Designing a minibinder against RecO

The binder covered a patch of strands and loops on the DNA repair protein RecO from Prosthecochloris, where hydrophobic side chains lay among charged and polar ones. Nothing was measured in a laboratory: every structure and outcome here was computed.

Target sequence: MLVKTRGVILKEIKFRDQSKICPVFTEHFGKISVILKGVRNPKNKLSGVFSTGNMVELVIYKKQNRDLHLVSDALLLQSPMSARPDMERFTTIYQLIETLKQVTGSEEPHPVLFRFLAATIEELCKPERDYQLVLAWFLIRLVTVLGFEPELEQCVISGEPLIPAAEAMAPDENLYFLFDPGGIAFAGPSALIRSEKRALPALSFRLLRWLSRQNIDALPDIRIPEEHPRRLCELLQDYCAVHIDHNPPVRNRRIISQIRPDNT

Starting binder, 86 residues: SEEDQEELLEDAEHLVEILEEIRDNFGIDNEELYEIAQKLLDEVEEVLFKIKAMMKKGEKISEKVREDYERLQREFNRAFRKFFLR

This is the structural model for those sequences.
Amino acid sequence: MLVKTRGVILKEIKFRDQSKICPVFTEHFGKISVILKGVRNPKNKLSGVFSTGNMVELVIYKKQNRDLHLVSDALLLQSPMSARPDMERFTTIYQLIETLKQVTGSEEPHPVLFRFLAATIEELCKPERDYQLVLAWFLIRLVTVLGFEPELEQCVISGEPLIPAAEAMAPDENLYFLFDPGGIAFAGPSALIRSEKRALPALSFRLLRWLSRQNIDALPDIRIPEEHPRRLCELLQDYCAVHIDHNPPVRNRRIISQIRPDNT
Amino acid sequence: SEEDQEELLEDAEHLVEILEEIRDNFGIDNEELYEIAQKLLDEVEEVLFKIKAMMKKGEKISEKVREDYERLQREFNRAFRKFFLR
Repeated sequence: MLVKTRGVILKEIKFRDQSKICPVFTEHFGKISVILKGVRNPKNKLSGVFSTGNMVELVIYKKQNRDLHLVSDALLLQSPMSARPDMERFTTIYQLIETLKQVTGSEEPHPVLFRFLAATIEELCKPERDYQLVLAWFLIRLVTVLGFEPELEQCVISGEPLIPAAEAMAPDENLYFLFDPGGIAFAGPSALIRSEKRALPALSFRLLRWLSRQNIDALPDIRIPEEHPRRLCELLQDYCAVHIDHNPPVRNRRIISQIRPDNT
Repeated sequence: SEEDQEELLEDAEHLVEILEEIRDNFGIDNEELYEIAQKLLDEVEEVLFKIKAMMKKGEKISEKVREDYERLQREFNRAFRKFFLR
């Protein structure tokens, strides 16, 4: 059946710039794999459309019980890698794509996640952005969608409100991020707390809390030293990885399989 | 129905196209992949021939032919995951 969806190219598996096999995170079908046929036509314009990080509109021959779908047509919608060269942009796009590869299964659509991703890619295409700040904005939403939203309103040890006390702290004065149960504490964990922890400057915490509350349109209006968005990206990627290793993403696809080994 | 049989025909034809592409490109530098792609291609083409012959005669595509095709599609998925996913 011929179907249409938007998607983000996660990887290119190619042979001599002819054929490509691409995993794609799609708006309507979750993560799928597609094959772009090698062509003998020298005017084939689809090769550059299937590059890592591109947002595309796909037309594919989709079959329910097939793991690799034949591409009929495609349209490039946005290419953050083709924007004006910027090393921070490129690094940020690769961080985004690697994170998506780790957290996406091959099963069900994630419409809310796809909307956050689309907004993120659109912003990454723009010049003169704090691209790590854009990624941090996405990552806090990613962990929320995955079910691991960190506690940012109350200390996870004492239960005391973090605000206004954390706003009164010096910018470089440390709070602590605990990876399990996931959240902020005023003091480093005692010897009785076995969770992985990370020191987090108060300004980094205030930025994280602000990002969790803001529309992506607000990001160009703030100015903050670059180490804070970078630190948050590292923290949230590590946080995501820890929770995926212990609690893999829930697959919403129902698999009905009846195996009767004593039925022979 | 006629619509279901036309879908099966198209699906089988697309699987042939995919297998040819894998054999002729990705299989050039991977003998194991080439051999698996070629074996699957031969079997799918045999099933495709049977489908076309039954449809030309106005006959209903048999359950055995449908089951053979479904088995080949599962074998393809396993090969695809082995060689291109992990």

The binder's first helix lay across target strand residues including Phe15, Ser19, Ile21 and Ile35. Its third helix met the target loop from Asn65 to Leu68 and reached Ile13. Each trial altered the best design so far, initially this starting binder.

Trial 1 changed asparagine 25 to lysine in the first helix. Predicted engagement of the target waned sharply. The asparagine had rested against target Phe15 and hydrogen-bonded to Ser19. The variant could not be placed reliably, so no new contacts explained the loss.

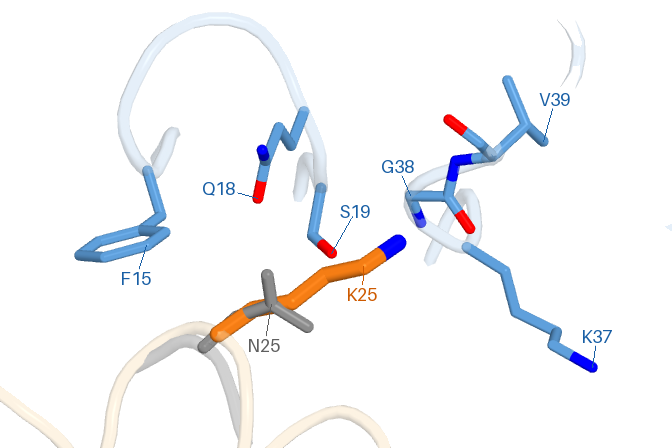
Asparagine 25 (gray) to lysine (orange), overlaid on the earlier pose near target Phe15, Ser19 and Lys37 (blue). The close-ups each come from a single predicted structure, whose polar contacts are dashed; the text counts only contacts that most of the models share.

In trial 2, asparagine 25 to leucine seemed unfavorable to predicted binding. Leucine still touched target Phe15 and reached Lys20, but could not hydrogen-bond to Ser19. Binder Glu21 also lost its bond to that serine, suggesting that a small polar network had come apart.

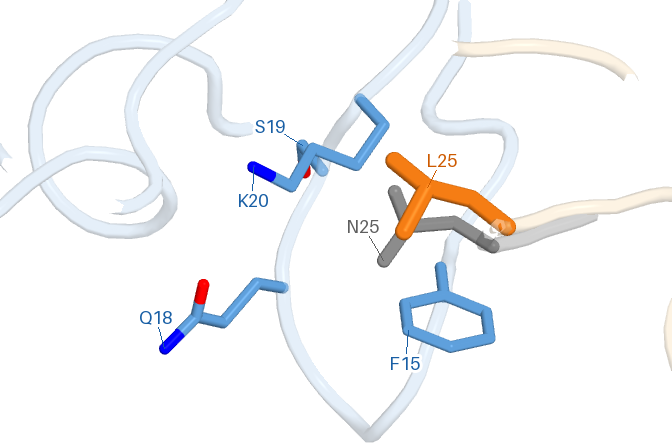
Asparagine 25 to leucine, near target Phe15, Ser19 and Lys20.

Consider trial 3: histidine 14 to valine, leucine 15 to tryptophan, isoleucine 18 to tryptophan and phenylalanine 80 to valine. It badly hurt predicted binding and left no dependable pose. The original residues had covered target Tyr61, Arg66, Leu68, Leu70 and Ile21. Two tryptophans may have crowded the loop while the valines left gaps.

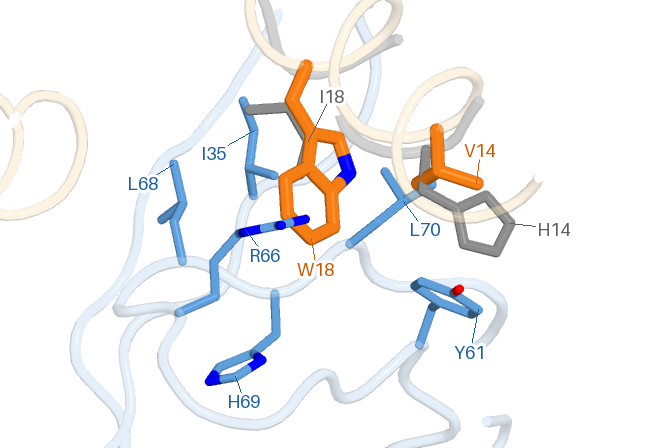
Isoleucine 18 to tryptophan and histidine 14 to valine, near target Tyr61, Leu68 and Leu70.

Trial 4 changed phenylalanine 26 to valine, isoleucine 28 to alanine, phenylalanine 80 to leucine and arginine 81 to glutamine. Modelled engagement fell steeply. Binder Phe26 had nestled among target Ile13, Phe15 and Ile21, with binder Ile28 also on Phe15, but neither smaller replacement kept a lasting contact. Position 80 let go of target Ile21 and Ser33, and position 81 lost its salt bridge to Asp67. Reduced hydrophobic burial probably contributed.

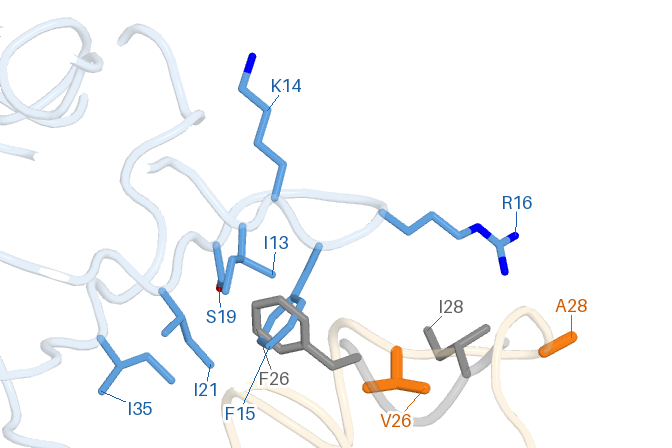
Phenylalanine 26 to valine and isoleucine 28 to alanine, near target Ile13, Phe15 and Ile21.

In trial 5, asparagine 77 to glutamine, in the third helix, appeared highly unfavorable to predicted binding. Asparagine had hydrogen-bonded to the target backbone at Asn65 and Asp67, whereas glutamine kept only the former bond. Target Arg66 gained salt bridges to binder Asp11 and Glu70 but lost hydrogen bonds with Asp11 and Tyr69. One extra methylene apparently spoiled the amide's fit to the loop.

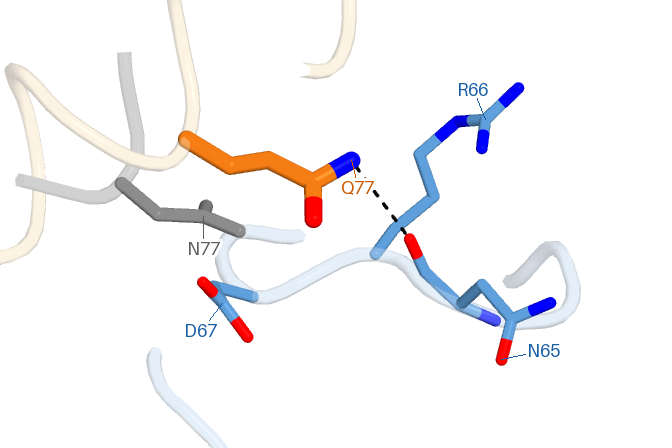
Asparagine 77 to glutamine, near target Asn65, Arg66 and Asp67.

Take trial 6: phenylalanine 26 to asparagine, aspartate 29 to arginine, glutamine 73 to arginine and phenylalanine 84 to tyrosine. It hurt predicted binding. The binder adopted a different pose, with its Arg73 against target Ser82 and Pro85 and its Tyr84 against Tyr94 and Gln95. Removing the ring at 26 and reversing the charge that had paired with target Arg16 may have made the original site less attractive.

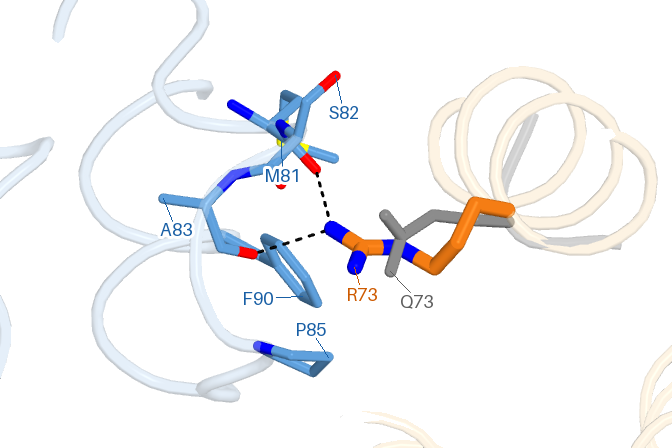
Glutamine 73 to arginine, with the old binder overlaid on the new pose, near target Met81, Ser82 and Pro85.

Trial 7 changed asparagine 25 to leucine, isoleucine 28 to leucine, phenylalanine 76 to isoleucine and arginine 81 to lysine. Computed engagement waned greatly. The pose shifted, taking position 25 from target Phe15 and Ser19 to Phe90, and position 76 from Leu68 to Ile259. The salt bridge to target Asp67 disappeared, although lysine preserved the positive charge.

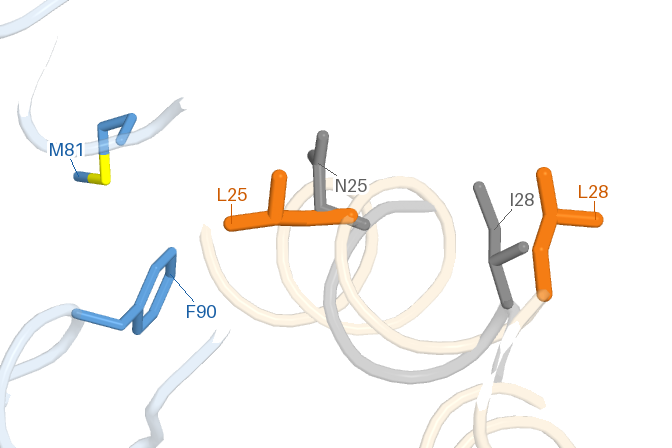
Asparagine 25 and isoleucine 28 to leucine, with the old binder overlaid on the new pose, near target Met81 and Phe90.

In trial 8, leucine 15 to isoleucine, glutamate 21 to aspartate, asparagine 25 to isoleucine and phenylalanine 26 to tryptophan together seemed very unfavorable to predicted binding. No trustworthy placement emerged. Binder Glu21 had hydrogen-bonded to target Ser19 and the Gly38 backbone. Aspartate may have been too short for this, and tryptophan too bulky for the phenylalanine's niche.

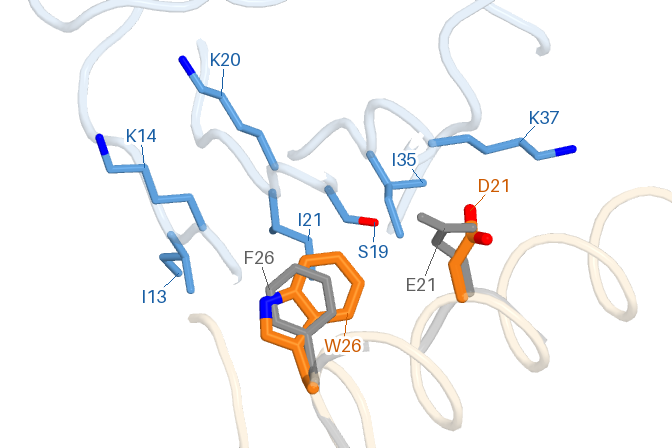
Phenylalanine 26 to tryptophan and glutamate 21 to aspartate, overlaid on the earlier pose near target Ile13, Ser19 and Lys37.

Turn to trial 9: aspartate 11 to asparagine, glutamate 21 to asparagine, glutamine 73 to glutamate and phenylalanine 84 to isoleucine. It severely hurt predicted binding, and the pose was uncertain. The changes removed acids beside target Lys63 and Lys37, added one by Asn65 and took a ring off Ile13 and Ile21. Their separate effects remained unknown.

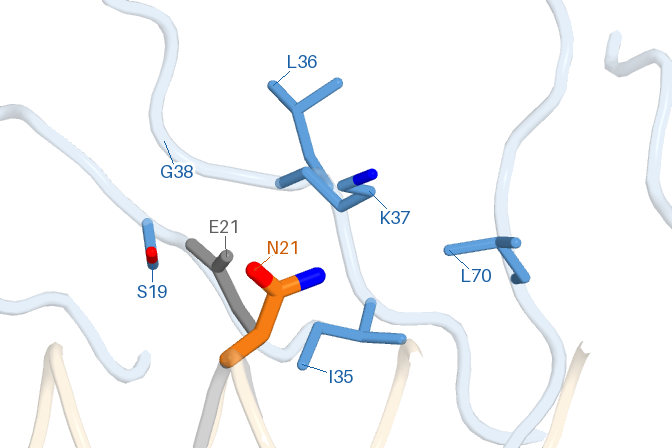
Glutamate 21 to asparagine, overlaid on the earlier pose near target Ser19, Lys37 and Gly38.

Trial 10 changed glutamate 17 to methionine, isoleucine 18 to leucine, glutamate 21 to leucine and aspartate 29 to histidine. Predicted engagement dropped sharply, with no reliable arrangement to inspect. Binder Glu17 and Asp29 had formed salt bridges with target Lys37 and Arg16, so stripping acids from this basic edge plausibly mattered.

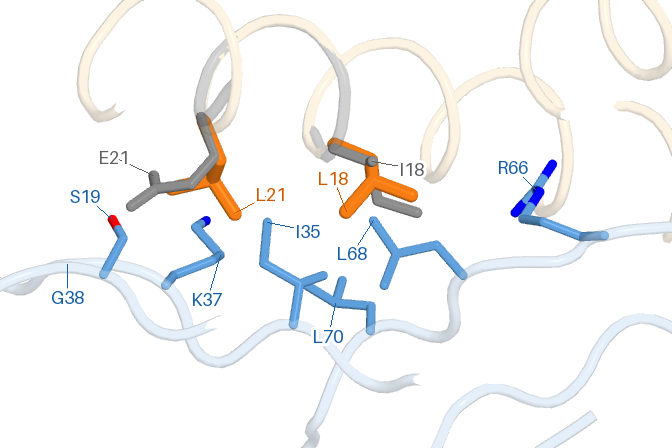
Glutamate 21 and isoleucine 18 to leucine, overlaid on the earlier pose near target Ser19, Lys37 and Leu70.

In trial 11, glutamine 73 to asparagine seemed favorable to predicted binding, and the variant became the best design so far. The shorter amide kept its hydrogen bonds to target Arg66 and the Asn65 backbone while no longer pressing against those residues. Binder Phe76, a turn along the third helix, gained contact with Arg66, perhaps because the loop now had room to settle.

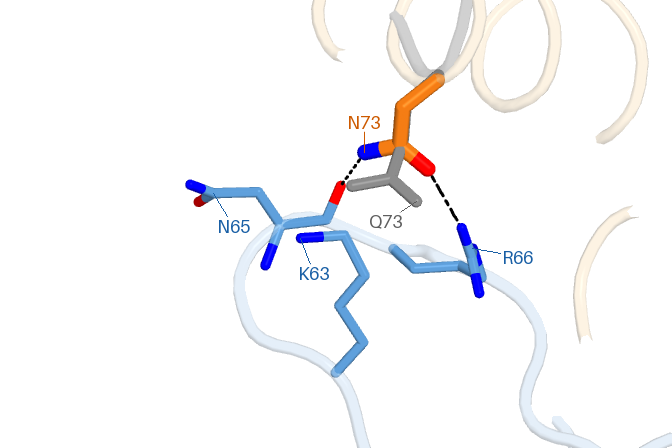
Glutamine 73 to asparagine, near target Lys63, Asn65 and Arg66.

Now consider trial 12, which carried Asn73 forward and added leucine 15 to tryptophan, aspartate 29 to glutamate, tyrosine 69 to aspartate and phenylalanine 84 to tyrosine. It greatly hurt predicted binding. Positions 15 and 84 kept their partners, while binder Glu29 and Asp69 made salt bridges with target Arg16 and Lys63. However, target Arg66 lost its hydrogen bonds to binder positions 11 and 69, which may have outweighed those gains.

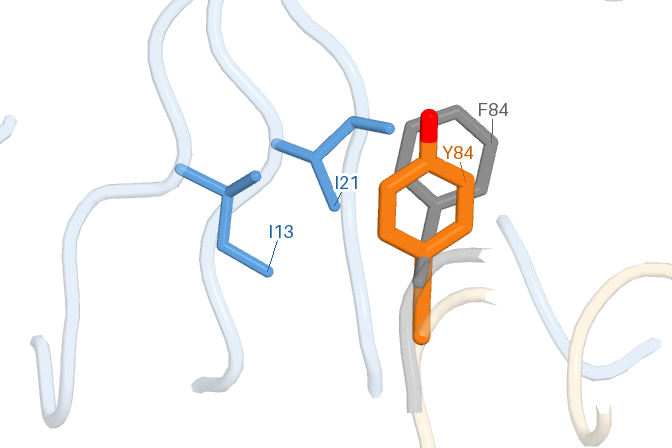
Phenylalanine 84 to tyrosine, near target Ile13 and Ile21.

Trial 13 changed leucine 15 to proline, glutamate 21 to aspartate, isoleucine 28 to valine and phenylalanine 80 to valine. Modelled engagement waned steeply, and the binder's placement was unresolved. Proline lacks a backbone amide hydrogen and may have disrupted the first helix beside target Arg66. The other changes all shortened side chains that had touched the target.

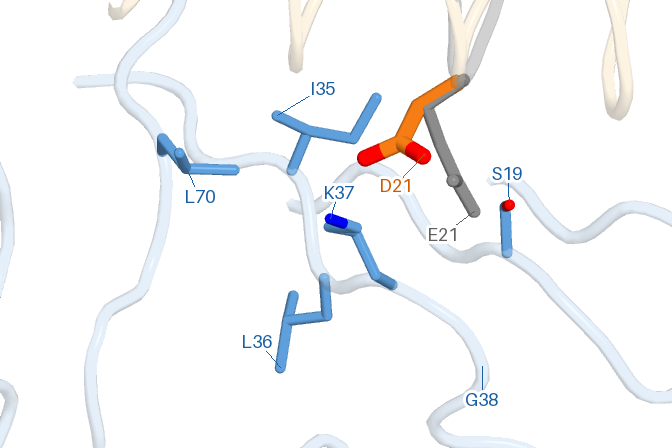
Glutamate 21 to aspartate, overlaid on the earlier pose near target Ser19, Ile35 and Lys37.

In trial 14, phenylalanine 76 to tyrosine, asparagine 77 to leucine, phenylalanine 80 to aspartate and phenylalanine 84 to tryptophan together appeared strongly unfavorable to predicted binding. No convincing pose resulted. Leucine could not reproduce the asparagine's bonds to the target backbone, and aspartate probably sat poorly beside the target's hydrophobic Leu68 and acidic Asp67.

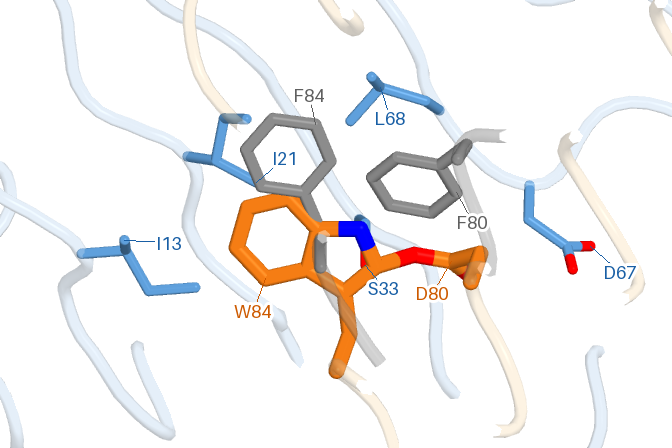
Phenylalanine 84 to tryptophan and phenylalanine 80 to aspartate, near target Ile13, Ile21, Asp67 and Leu68.

Take trial 15: histidine 14 to arginine, asparagine 25 to lysine, glutamate 31 to proline and glutamate 46 to proline. It helped predicted binding, and all four changes joined the best design so far. Binder Arg14 kept the contact with target Tyr61, and Lys25 lay against target Phe15 and Ser19 without the former hydrogen bond. Positions 31 and 46, in the second helix, stayed off the interface. Binder Glu10 and Ile18 gained contacts with target Tyr61 and Ile35, while binder Asp11 lost its hydrogen bond to Arg66. Lysine 25 alone had fared very poorly in trial 1, so its context evidently mattered, though the contacts did not show why.

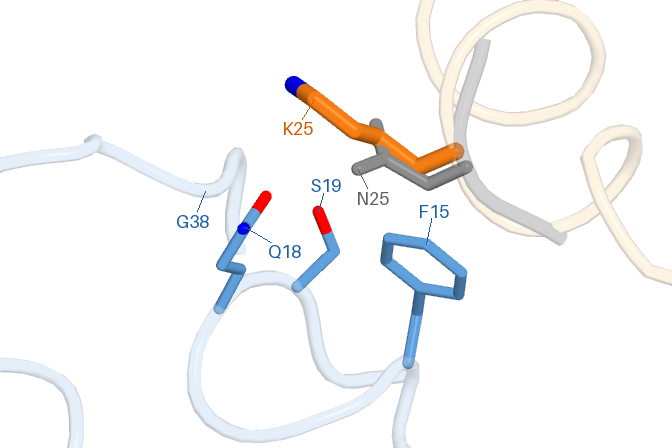
Asparagine 25 to lysine, near target Phe15, Gln18 and Ser19.

Trial 16 changed isoleucine 22 to tryptophan, lysine 25 to phenylalanine, isoleucine 28 to phenylalanine and glutamate 70 to tyrosine. Predicted engagement declined sharply. The new first-helix rings touched target Leu68, Phe15, Gln18 and Arg16, but position 70 lost its salt bridge to target Lys63. The added bulk may have been a poor exchange for that charge pair.

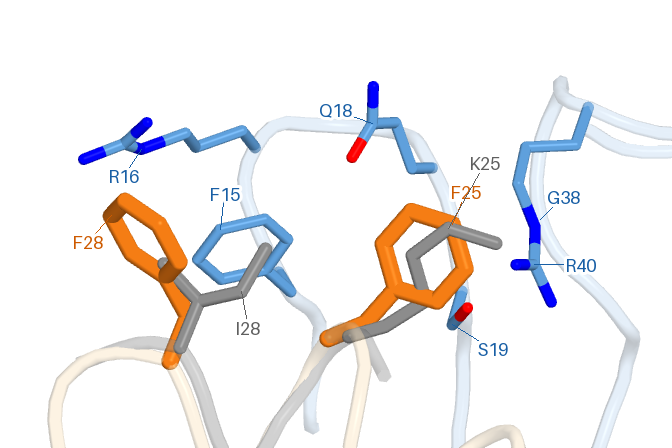
Lysine 25 and isoleucine 28 to phenylalanine, near target Phe15, Arg16 and Gln18.

The best design overall came from trial 15 and carried Arg14, Lys25, Pro31, Pro46 and Asn73. It was predicted to bind far better than the start, with a confidently modelled interface.

Final binder: SEEDQEELLEDAERLVEILEEIRDKFGIDNPELYEIAQKLLDEVEPVLFKIKAMMKKGEKISEKVREDYERLNREFNRAFRKFFLR

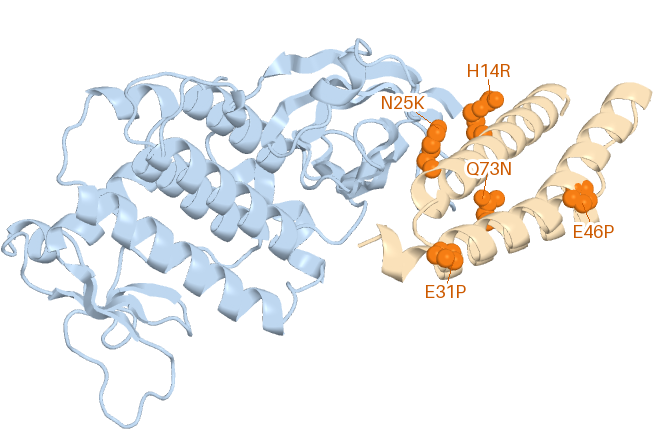
The final complex, with the target pale blue, the binder pale orange and side chains that differ from the start as orange spheres.

The predictions favored hydrophobic binder side chains on the target's nonpolar patches: Phe26, Ile28 and Phe84 over target Ile13, Phe15 and Ile21, and binder Ile18 and Phe76 against target Leu68. Around these, they favored binder Glu17 and Glu21 by target Lys37 and Ser19, binder Asp11, Tyr69 and Glu70 by target Arg66 and Lys63, and binder Arg81 opposite target Asp67. These positions were changed only in groups, so their individual roles remained inferences. Binder Phe80 was never profitably replaced, although it was not among the final contacts.

The clearest preference was for short amides facing the target loop, since asparagine outperformed glutamine at both 73 and 77 in single changes. Position 25 depended on its context. The predictions disfavored combinations that shrank the interface phenylalanines, shortened or neutralized Glu21, or loaded the first helix with larger aromatic side chains.